The target is Immunity protein 26 from Bacillota, possibly one domain of it.

Target sequence: MSKRIKVGNLYGIPLSNGKFAFGRLMKDAGIAIYSHIGTDINDLPVNEEYQFIVGIYKTDINKDLIYIKNIPFESEELEWPPPSYIYDAISGKYQIYHKGEIYSSCKENCIGLEATAAWHTNHIIDRIMGDDKWGGILKLIDNENNFR

Starting minibinder: MDLKELLEKVNKREGTYKAIAKEAPVPGEDKPNVLFDVLNPEGEVQWSGIISVLDDDTSEEDVVEYVKGIMDKYESGEDVPPNQVGPAFSSVEF

Predicted starting complex, target first:
């Protein structure tokens, strides 16, 4: 079913093992990936527990994901992804992105945040399936080598 | 820095991938970030990255080399990780 890309859209994400992950589209091209994994496309998540929230390329949504329905968020505040960090590999500087704003920061304030990153569907699937070579590196932890 | 001139340098290469760029203001800073999109041959965004030029020691050559390196990886078919990153601000299309 063809649908406009819209905040609150629930998408099915086909996995290589025949199961389905689910993502809920947020503002800022964010996609919240549910902890629930369905045995089929109709085995939908029943709560709002997410395993991770990252950006997704808009072109990938229409190509790779299966629209299910629109579920409006309960409030505007819930439509926004959490803060994410920007690391400039050239300057070595850290910044924080949140709700359309970027401000200077430091590494310590970015610990625990996802990178301000858009993911292609194959990399999202790899992360869901435990084969992630990149996503665990991009989430900043107390380790300096996340951008190798 | 002249963004048009920077893009001319980045795109002065063989290949089918192209870059576009824009400035993104940073509150409290004198200089903006530069946001790059690398476009595939169909004109779709393939990769997005944010590069700060706030450090006086960051040269245009370093920026050009970095973006060209991303484009070269796509031209060669190498895996380009989901890194530094980008079109979160593209939510305007919703």
């Amino acid at each position: 079913m063809s649908k406009r890309i819209k905040v609150g859209n629930l998408y099915g994400i086909p996995l290589s093992n025949g199961k389905f992950a689910f993502g809920r589209l947020m503002k800022d091209a964010g996609i919240a990936i549910y902890s629930h994994i369905g045995t089929d496309i109709n085995d939908l998540p029943v709560n709002e527990e997410y395993q991770f929230i990252v950006g997704i390329y808009k072109t990938d949504i229409n190509k790779d994901l299966i629209y299910i329905k629109n579920i409006p968020f309960e409030s505007e505040e819930l439509e926004w992804p959490p803060p994410s960090y920007i690391y400039d590999a050239i300057s070595g500087k850290y910044q924080i992105y949140h709700k359309g704003e970027i401000y200077s920061s430091c590494k310590e304030n970015c610990i625990g945040l996802e990178a301000t990153a858009a993911w292609h569907t194959n990399h999202i699937i790899d992360r869901i399936m435990g084969d992630d070579k990149w996503g665990g590196i991009l989430k900043l932890i107390d380790n300096e080598n996340n951008f190798r | 820095m002249d963004l048009k001139e920077l893009l001319e340098k980045v795109n002065k290469r063989e290949g089918t991938y192209k870059a576009i760029a824009k400035e993104a203001p940073v509150p409290g800073e004198d200089k903006p970030n530069v946001l790059f999109d690398v476009l595939n041959p169909e004109g779709e965004v393939q990769w997005s990255g944010i590069i700060s030029v706030l450090d006086d020691d960051t040269s245009e050559e370093d920026v050009v080399e970095y973006v060209k390196g991303i484009m070269d990886k796509y031209e060669s078919g190498e895996d380009v990780p989901p890194n530094q990153v980008g079109p979160a601000f593209s939510s305007v299309e919703f």

All structures and binding outcomes here are predictions, untested by experiment.

## Mutant 1

Binder E29 hydrogen-bonds to target S104, P81 rests on target W134, and D55 and D62 graze the surface. What follows from E29T, D55S, D62Y and P81Q?

Prediction: Computed binding goes down. No reliable pose emerges, so the cause stays unclear.

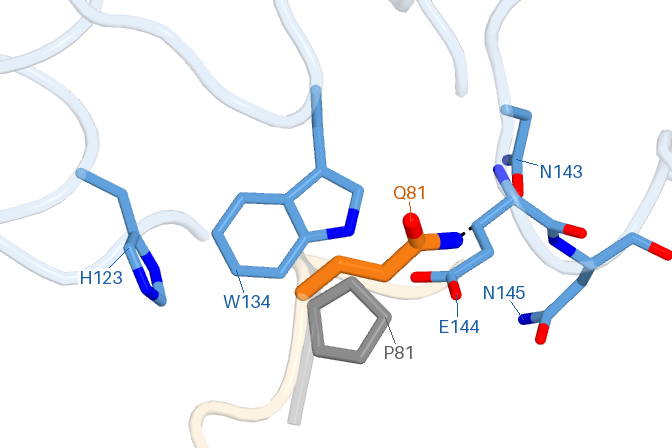
P81Q near target H123 and W134, with old side chains gray, new ones orange and target residues blue. Each close-up shows one of several predicted models, with close polar atoms joined by dashes; the discussion ignores those that don't recur across predictions.

## Mutant 2

What about V26F, D79P, F89Y and F94V? These binder loop residues respectively touch target I102, hydrogen-bond to H123 and W134, brush Y97, and lie against I5, L25 and A29.

Prediction: The mutant ranks worse, with an uncertain pose. Proline cannot supply aspartate's hydrogen bonds, which may contribute.

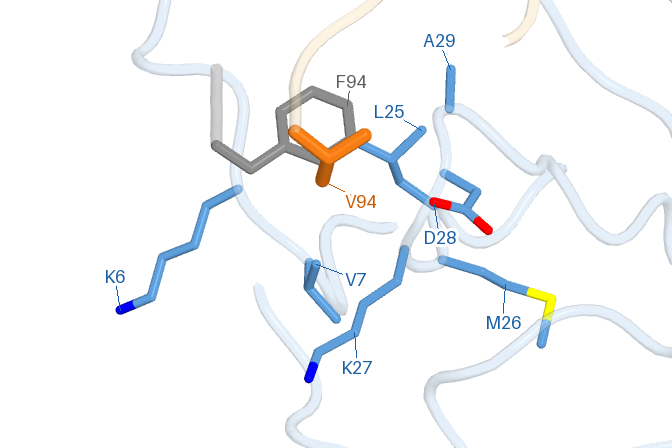
F94V near target L25, D28 and A29.

## Mutant 3

Binder strand residue N33 hydrogen-bonds to target Q95, while D55 skims target S91 and K93. How do N33F and D55E fare?

Prediction: Computed binding is about unchanged, and the starting design stays. The pose shifts and F33 meets target I102; gains and losses elsewhere may cancel.

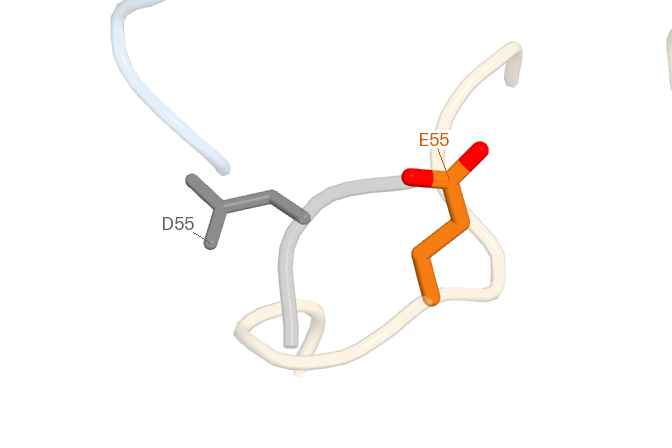
D55E, with the old binder overlaid on the new pose and no target residue within drawing range.

## Mutant 4

Binder V85, in a loop, lightly touches target T116, A117 and A118. What does V85S do?

Prediction: The modelled interface improves, making this the best design so far. S85 has no lasting target contact, so contacts do not explain the gain. A small polar residue may suit this loop better.

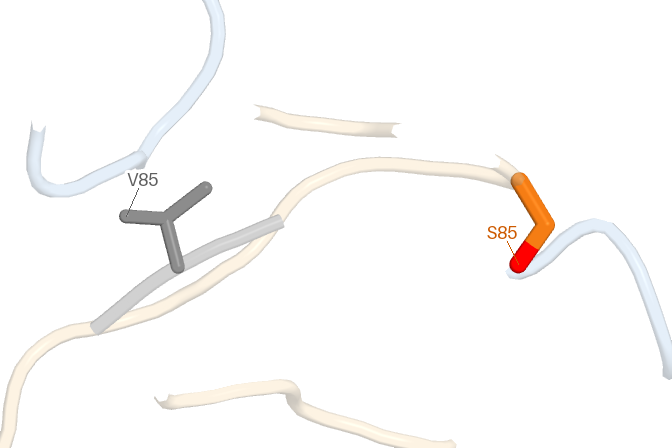
V85S, with the old binder overlaid on the new pose and no target residue within drawing range.

## Mutant 5

Binder V26 sits against target I102, and E93 grazes target K58. What happens with V26T and E93P?

Prediction: Predicted affinity is lower. T26 still touches I102, while P93 makes no stable contact. A hydroxyl beside isoleucine, or the lost charge near lysine, could be responsible.

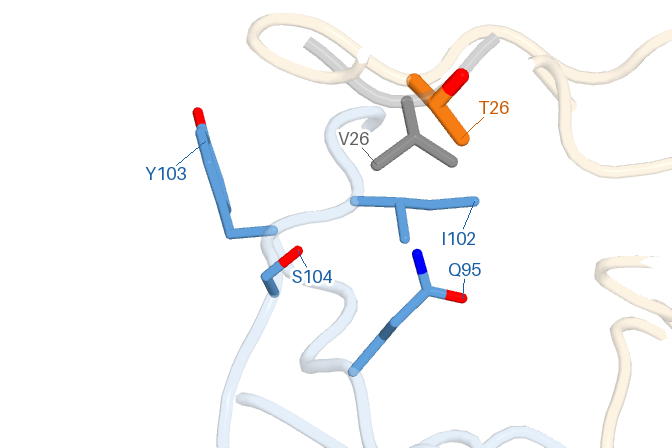
V26T near target Q95, I102, Y103 and S104.

## Mutant 6

The backbone of binder strand residue S48 hydrogen-bonds to target Y57. How does S48V compare?

Prediction: The modelled interaction gets weaker. V48 keeps the bond and adds packing on Y57, but binder E44 loses target T59. The branched side chain may nudge the neighbouring loop.

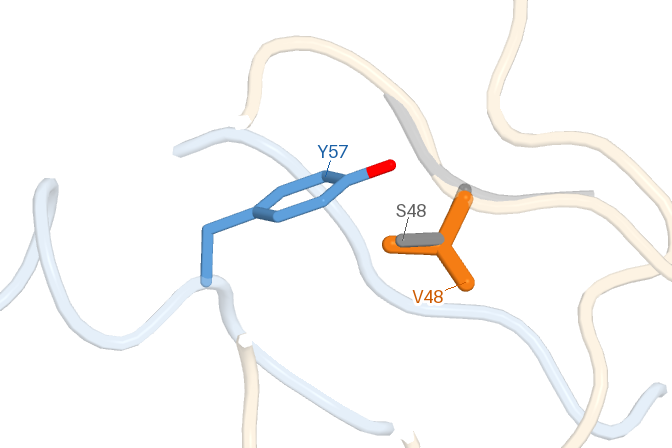
S48V beside target Y57.

## Mutant 7

Binder loop residue V45 also leans on target Y57. What does V45L bring?

Prediction: Computed binding goes down. L45 still touches Y57, but binder E44 loses target T59, and binder Q46 loses its side-chain hydrogen bond to target H120. Leucine's extra length probably displaces these neighbours.

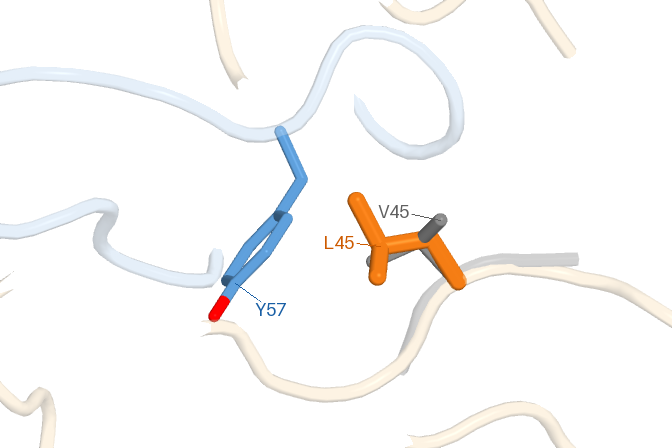
V45L beside target Y57.

## Mutant 8

Binder loop residues N83 and P87 both brush target T116, with N83 also near A117 and L138. What comes of N83F and P87Y?

Prediction: The mutant ranks worse and cannot be placed confidently. The aromatic rings may crowd this loop.

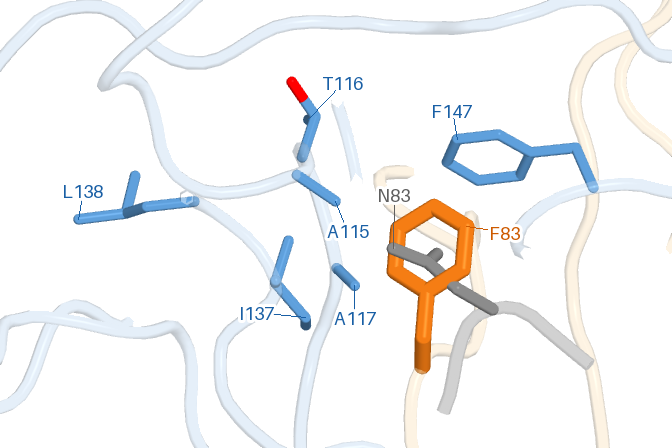
N83F near target T116, A117 and L138.

## Mutant 9

Binder P25 and D55 lack stable contacts, V80 grazes target H123, and P81 lies on target W134. How do P25F, D55W, V80S and P81F perform?

Prediction: Predicted affinity is far lower, with no dependable pose. Replacing the prolines may loosen the binder's shape, though no substitution is isolated.

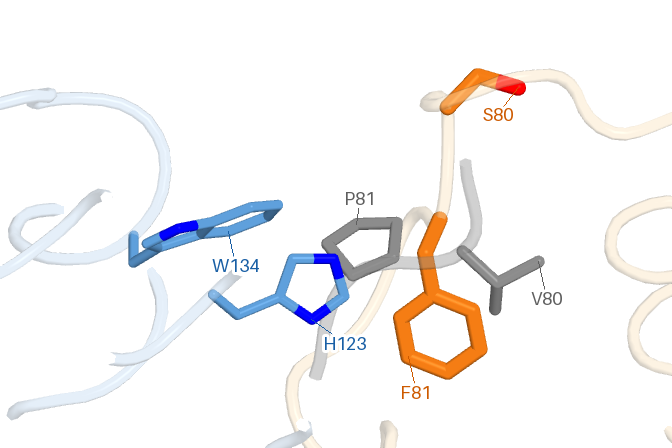
P81F and V80S overlaid on the earlier pose, near target H123 and W134.

## Mutant 10

Binder strand residue I51 skims target D88 and I90, and loop residue A88 skims target T116. What do I51F and A88P change?

Prediction: The modelled interaction gets stronger, and both are carried forward. P88 settles against target Y57 and A118, while F51 only brushes target D88. Proline may stiffen the loop while adding nonpolar contact, but either substitution could contribute.

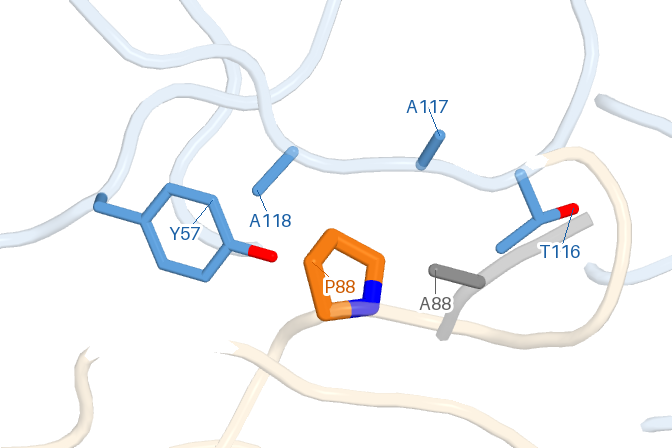
A88P near target Y57, T116, A117 and A118, with the old binder overlaid on the new pose.

## Mutant 11

Binder S48 bonds to target Y57, P82 nestles among target W119, H123, W134 and L138, Q84 grazes target F147, and S85 has no firm contact. What about S48L, P82E, Q84M and S85M?

Prediction: The modelled interface deteriorates sharply, leaving no trustworthy pose. A charge in P82's largely nonpolar site is one plausible cause.

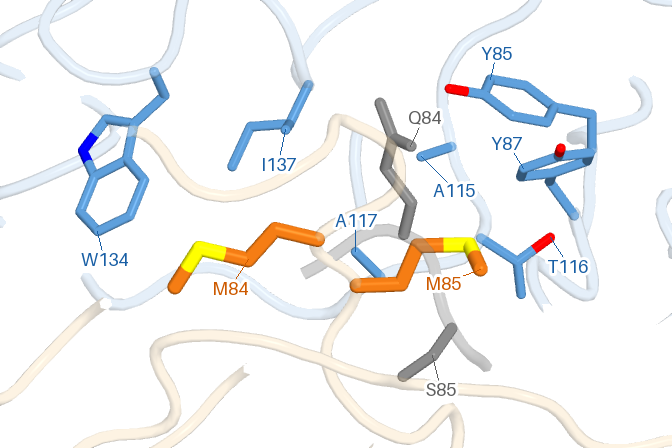
Q84M and S85M near target Y85, Y87 and T116.

## Mutant 12

Binder V26 touches target I102 and Y103, Q46 hydrogen-bonds to H120, Q84 skims F147, and V92 meets D28. How do V26L, Q46S, Q84M and V92K fare?

Prediction: The mutant ranks far worse. L26 and M84 pack against the target, but S46 keeps only its backbone bond, K92 loses contact, and binder P88 leaves target Y57 and A118. These losses may outweigh the added packing.

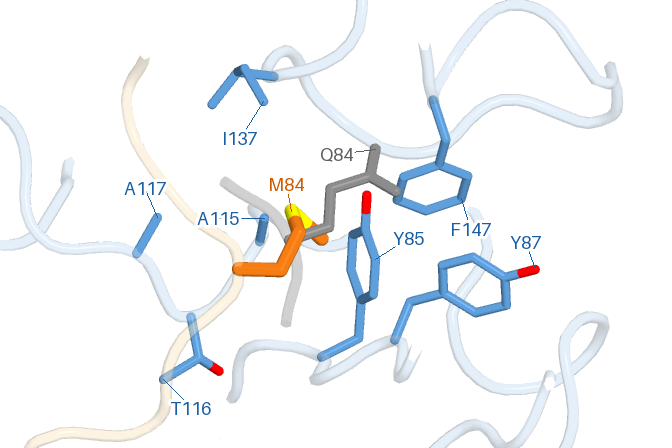
Q84M near target Y85, Y87 and F147.

## Mutant 13

Binder N33 hydrogen-bonds to target Q95, and terminal F94 rests on target Y97. What follows from N33S and F94Y?

Prediction: Computed binding goes down. S33 keeps the bond, while Y94 moves to target I5, L25 and A29. That nonpolar patch may suit a hydroxyl poorly, though the contacts give no clear explanation.

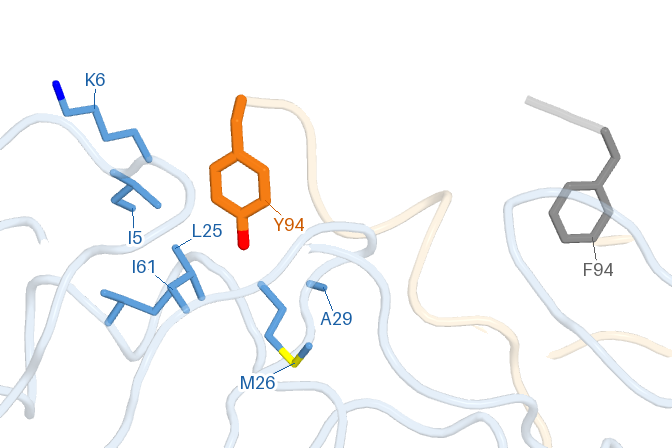
F94Y near target I5, L25 and A29, with the old binder overlaid on the new pose.

## Mutant 14

Binder V26 lies against target I102 and Y103, and P27 brushes I102. What do V26Y and P27V do?

Prediction: The modelled interaction gets much weaker. V27 reaches target E101, but Y26 makes only glancing contact, and the binder's hydrogen bonds to target S104 and Q95 vanish. Tyrosine may be too bulky here.

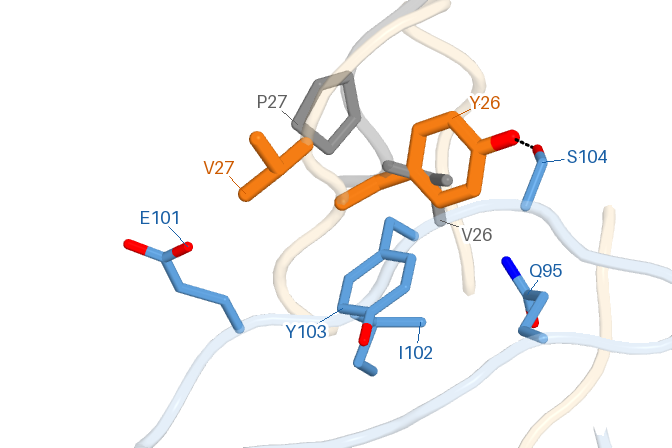
V26Y and P27V near target E101, I102 and Y103.

## Mutant 15

Binder P27 grazes target I102, I50 sits on I86, Q84 skims Y87 and F147, and F89 lacks a stable contact. What happens with P27K, I50T, Q84P and F89S?

Prediction: Predicted affinity is far higher, and all four join the best design so far. K27 forms a salt bridge with target E101 and a backbone hydrogen bond with I102, which proline, lacking an amide hydrogen, could not donate. P84 bonds to target Y87 through its backbone and packs on F147. T50 keeps target I86, and S89 meets target D28. Charge pairing and backbone bonding probably help, but the credit cannot be divided.

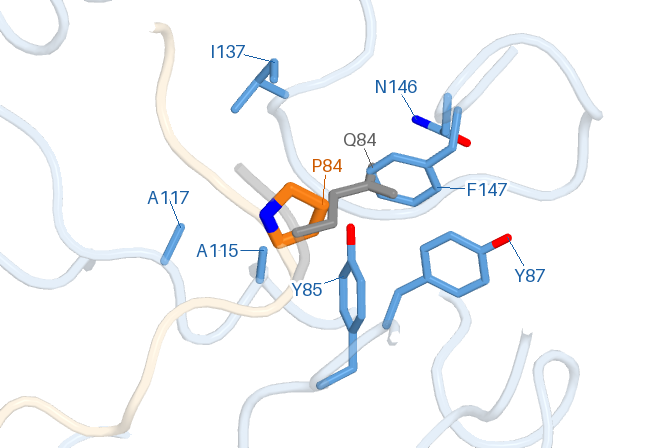
Q84P near target Y85, Y87 and F147.

## Mutant 16

Binder A24 brushes target I102, E44 touches T59 and forms a salt bridge with K63, W47 grazes Y57, and F51 covers D88 and I90. How do A24M, E44M, W47I and F51I compare?

Prediction: The modelled interface deteriorates. M24 gains packing on I102 and I47 still grazes Y57, but uncharged M44 loses the salt bridge and smaller I51 retains only I90. Either loss could matter.

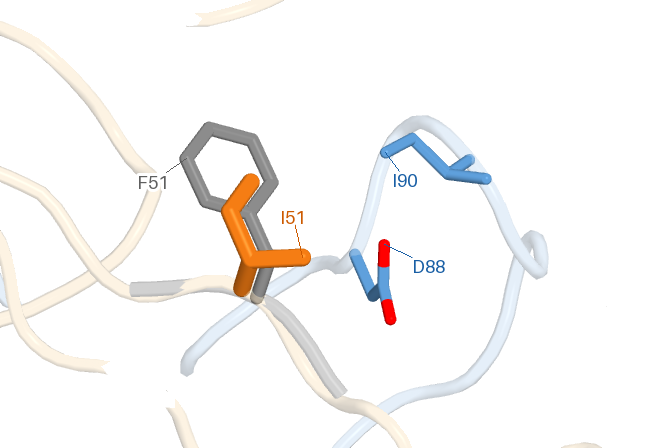
F51I beside target D88 and I90.

## Mutant 17

Binder loop residue N83 lightly touches target A117. What does N83L do?

Prediction: The mutant ranks worse. L83 only skims target T116, A117 and L138, and binder P88 loses T116. Asparagine may support the loop's shape better than a larger hydrophobic residue.

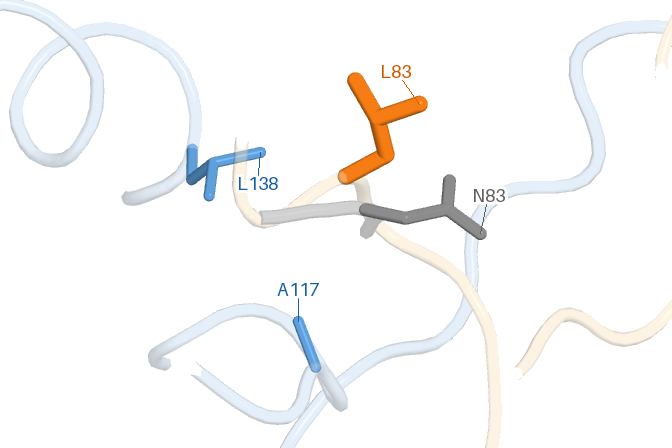
N83L near target A117 and L138.

## Mutant 18

Binder strand residue Q46 hydrogen-bonds to target H120 through its backbone. How does Q46K fare?

Prediction: Predicted affinity holds about level, so Q46 stays. K46 keeps the bond and packs on H120, while binder P88 loses target T116. A backbone bond can plausibly tolerate different side chains.

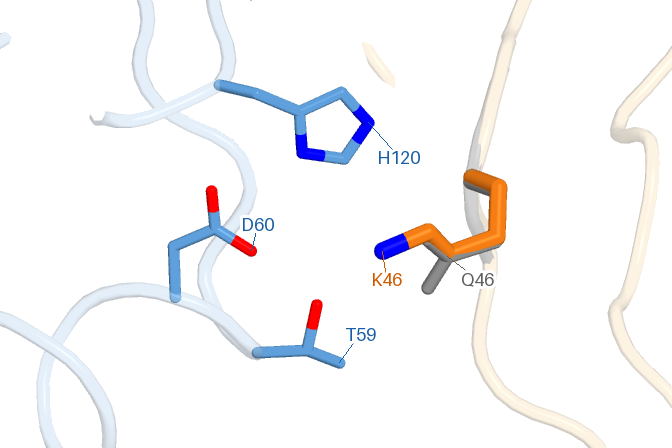
Q46K near target T59, D60 and H120.

## The design and its target

The best design overall is mutant 15, carrying P27K, I50T, I51F, Q84P, V85S, A88P and F89S. It ranks far better than the start, with a confidently predicted interface.

Final sequence: MDLKELLEKVNKREGTYKAIAKEAPVKGEDKPNVLFDVLNPEGEVQWSGTFSVLDDDTSEEDVVEYVKGIMDKYESGEDVPPNPSGPPSSSVEF

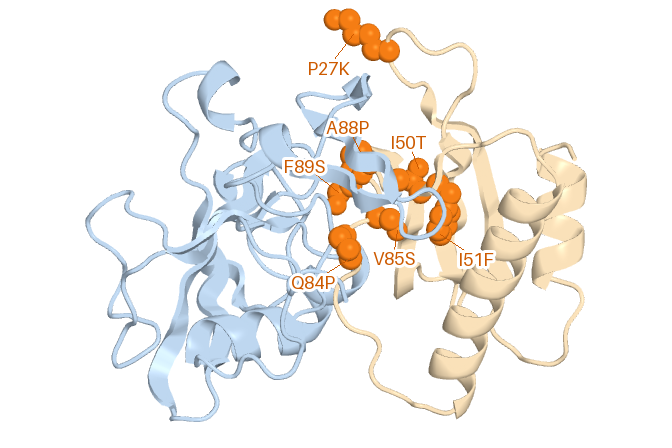
The final complex, target pale blue and binder pale orange, with substituted side chains as orange spheres.

The predictions favor a binder strand whose backbone bonds to target H120, Y57 and D88 through positions 46, 48 and 52. Around it, they favor compact V45 and S48 by target Y57, with binder F51, V63 and Y66 covering target I90.

They also favor complementary charges, with binder K27 facing target E101 and binder E44 facing target K63, and polar binder E29 and N33 bonding to target S104 and Q95. Binder prolines 81, 82, 84 and 88 supply rigid, nonpolar contact with target W134, W119, F147 and Y97 respectively, and serine is preferred to valine at binder position 85.

The predictions argue against larger hydrophobic residues at binder positions 45, 48 and 83. Replacing binder V26, P81 or P82 also looks risky, although those substitutions always came with others.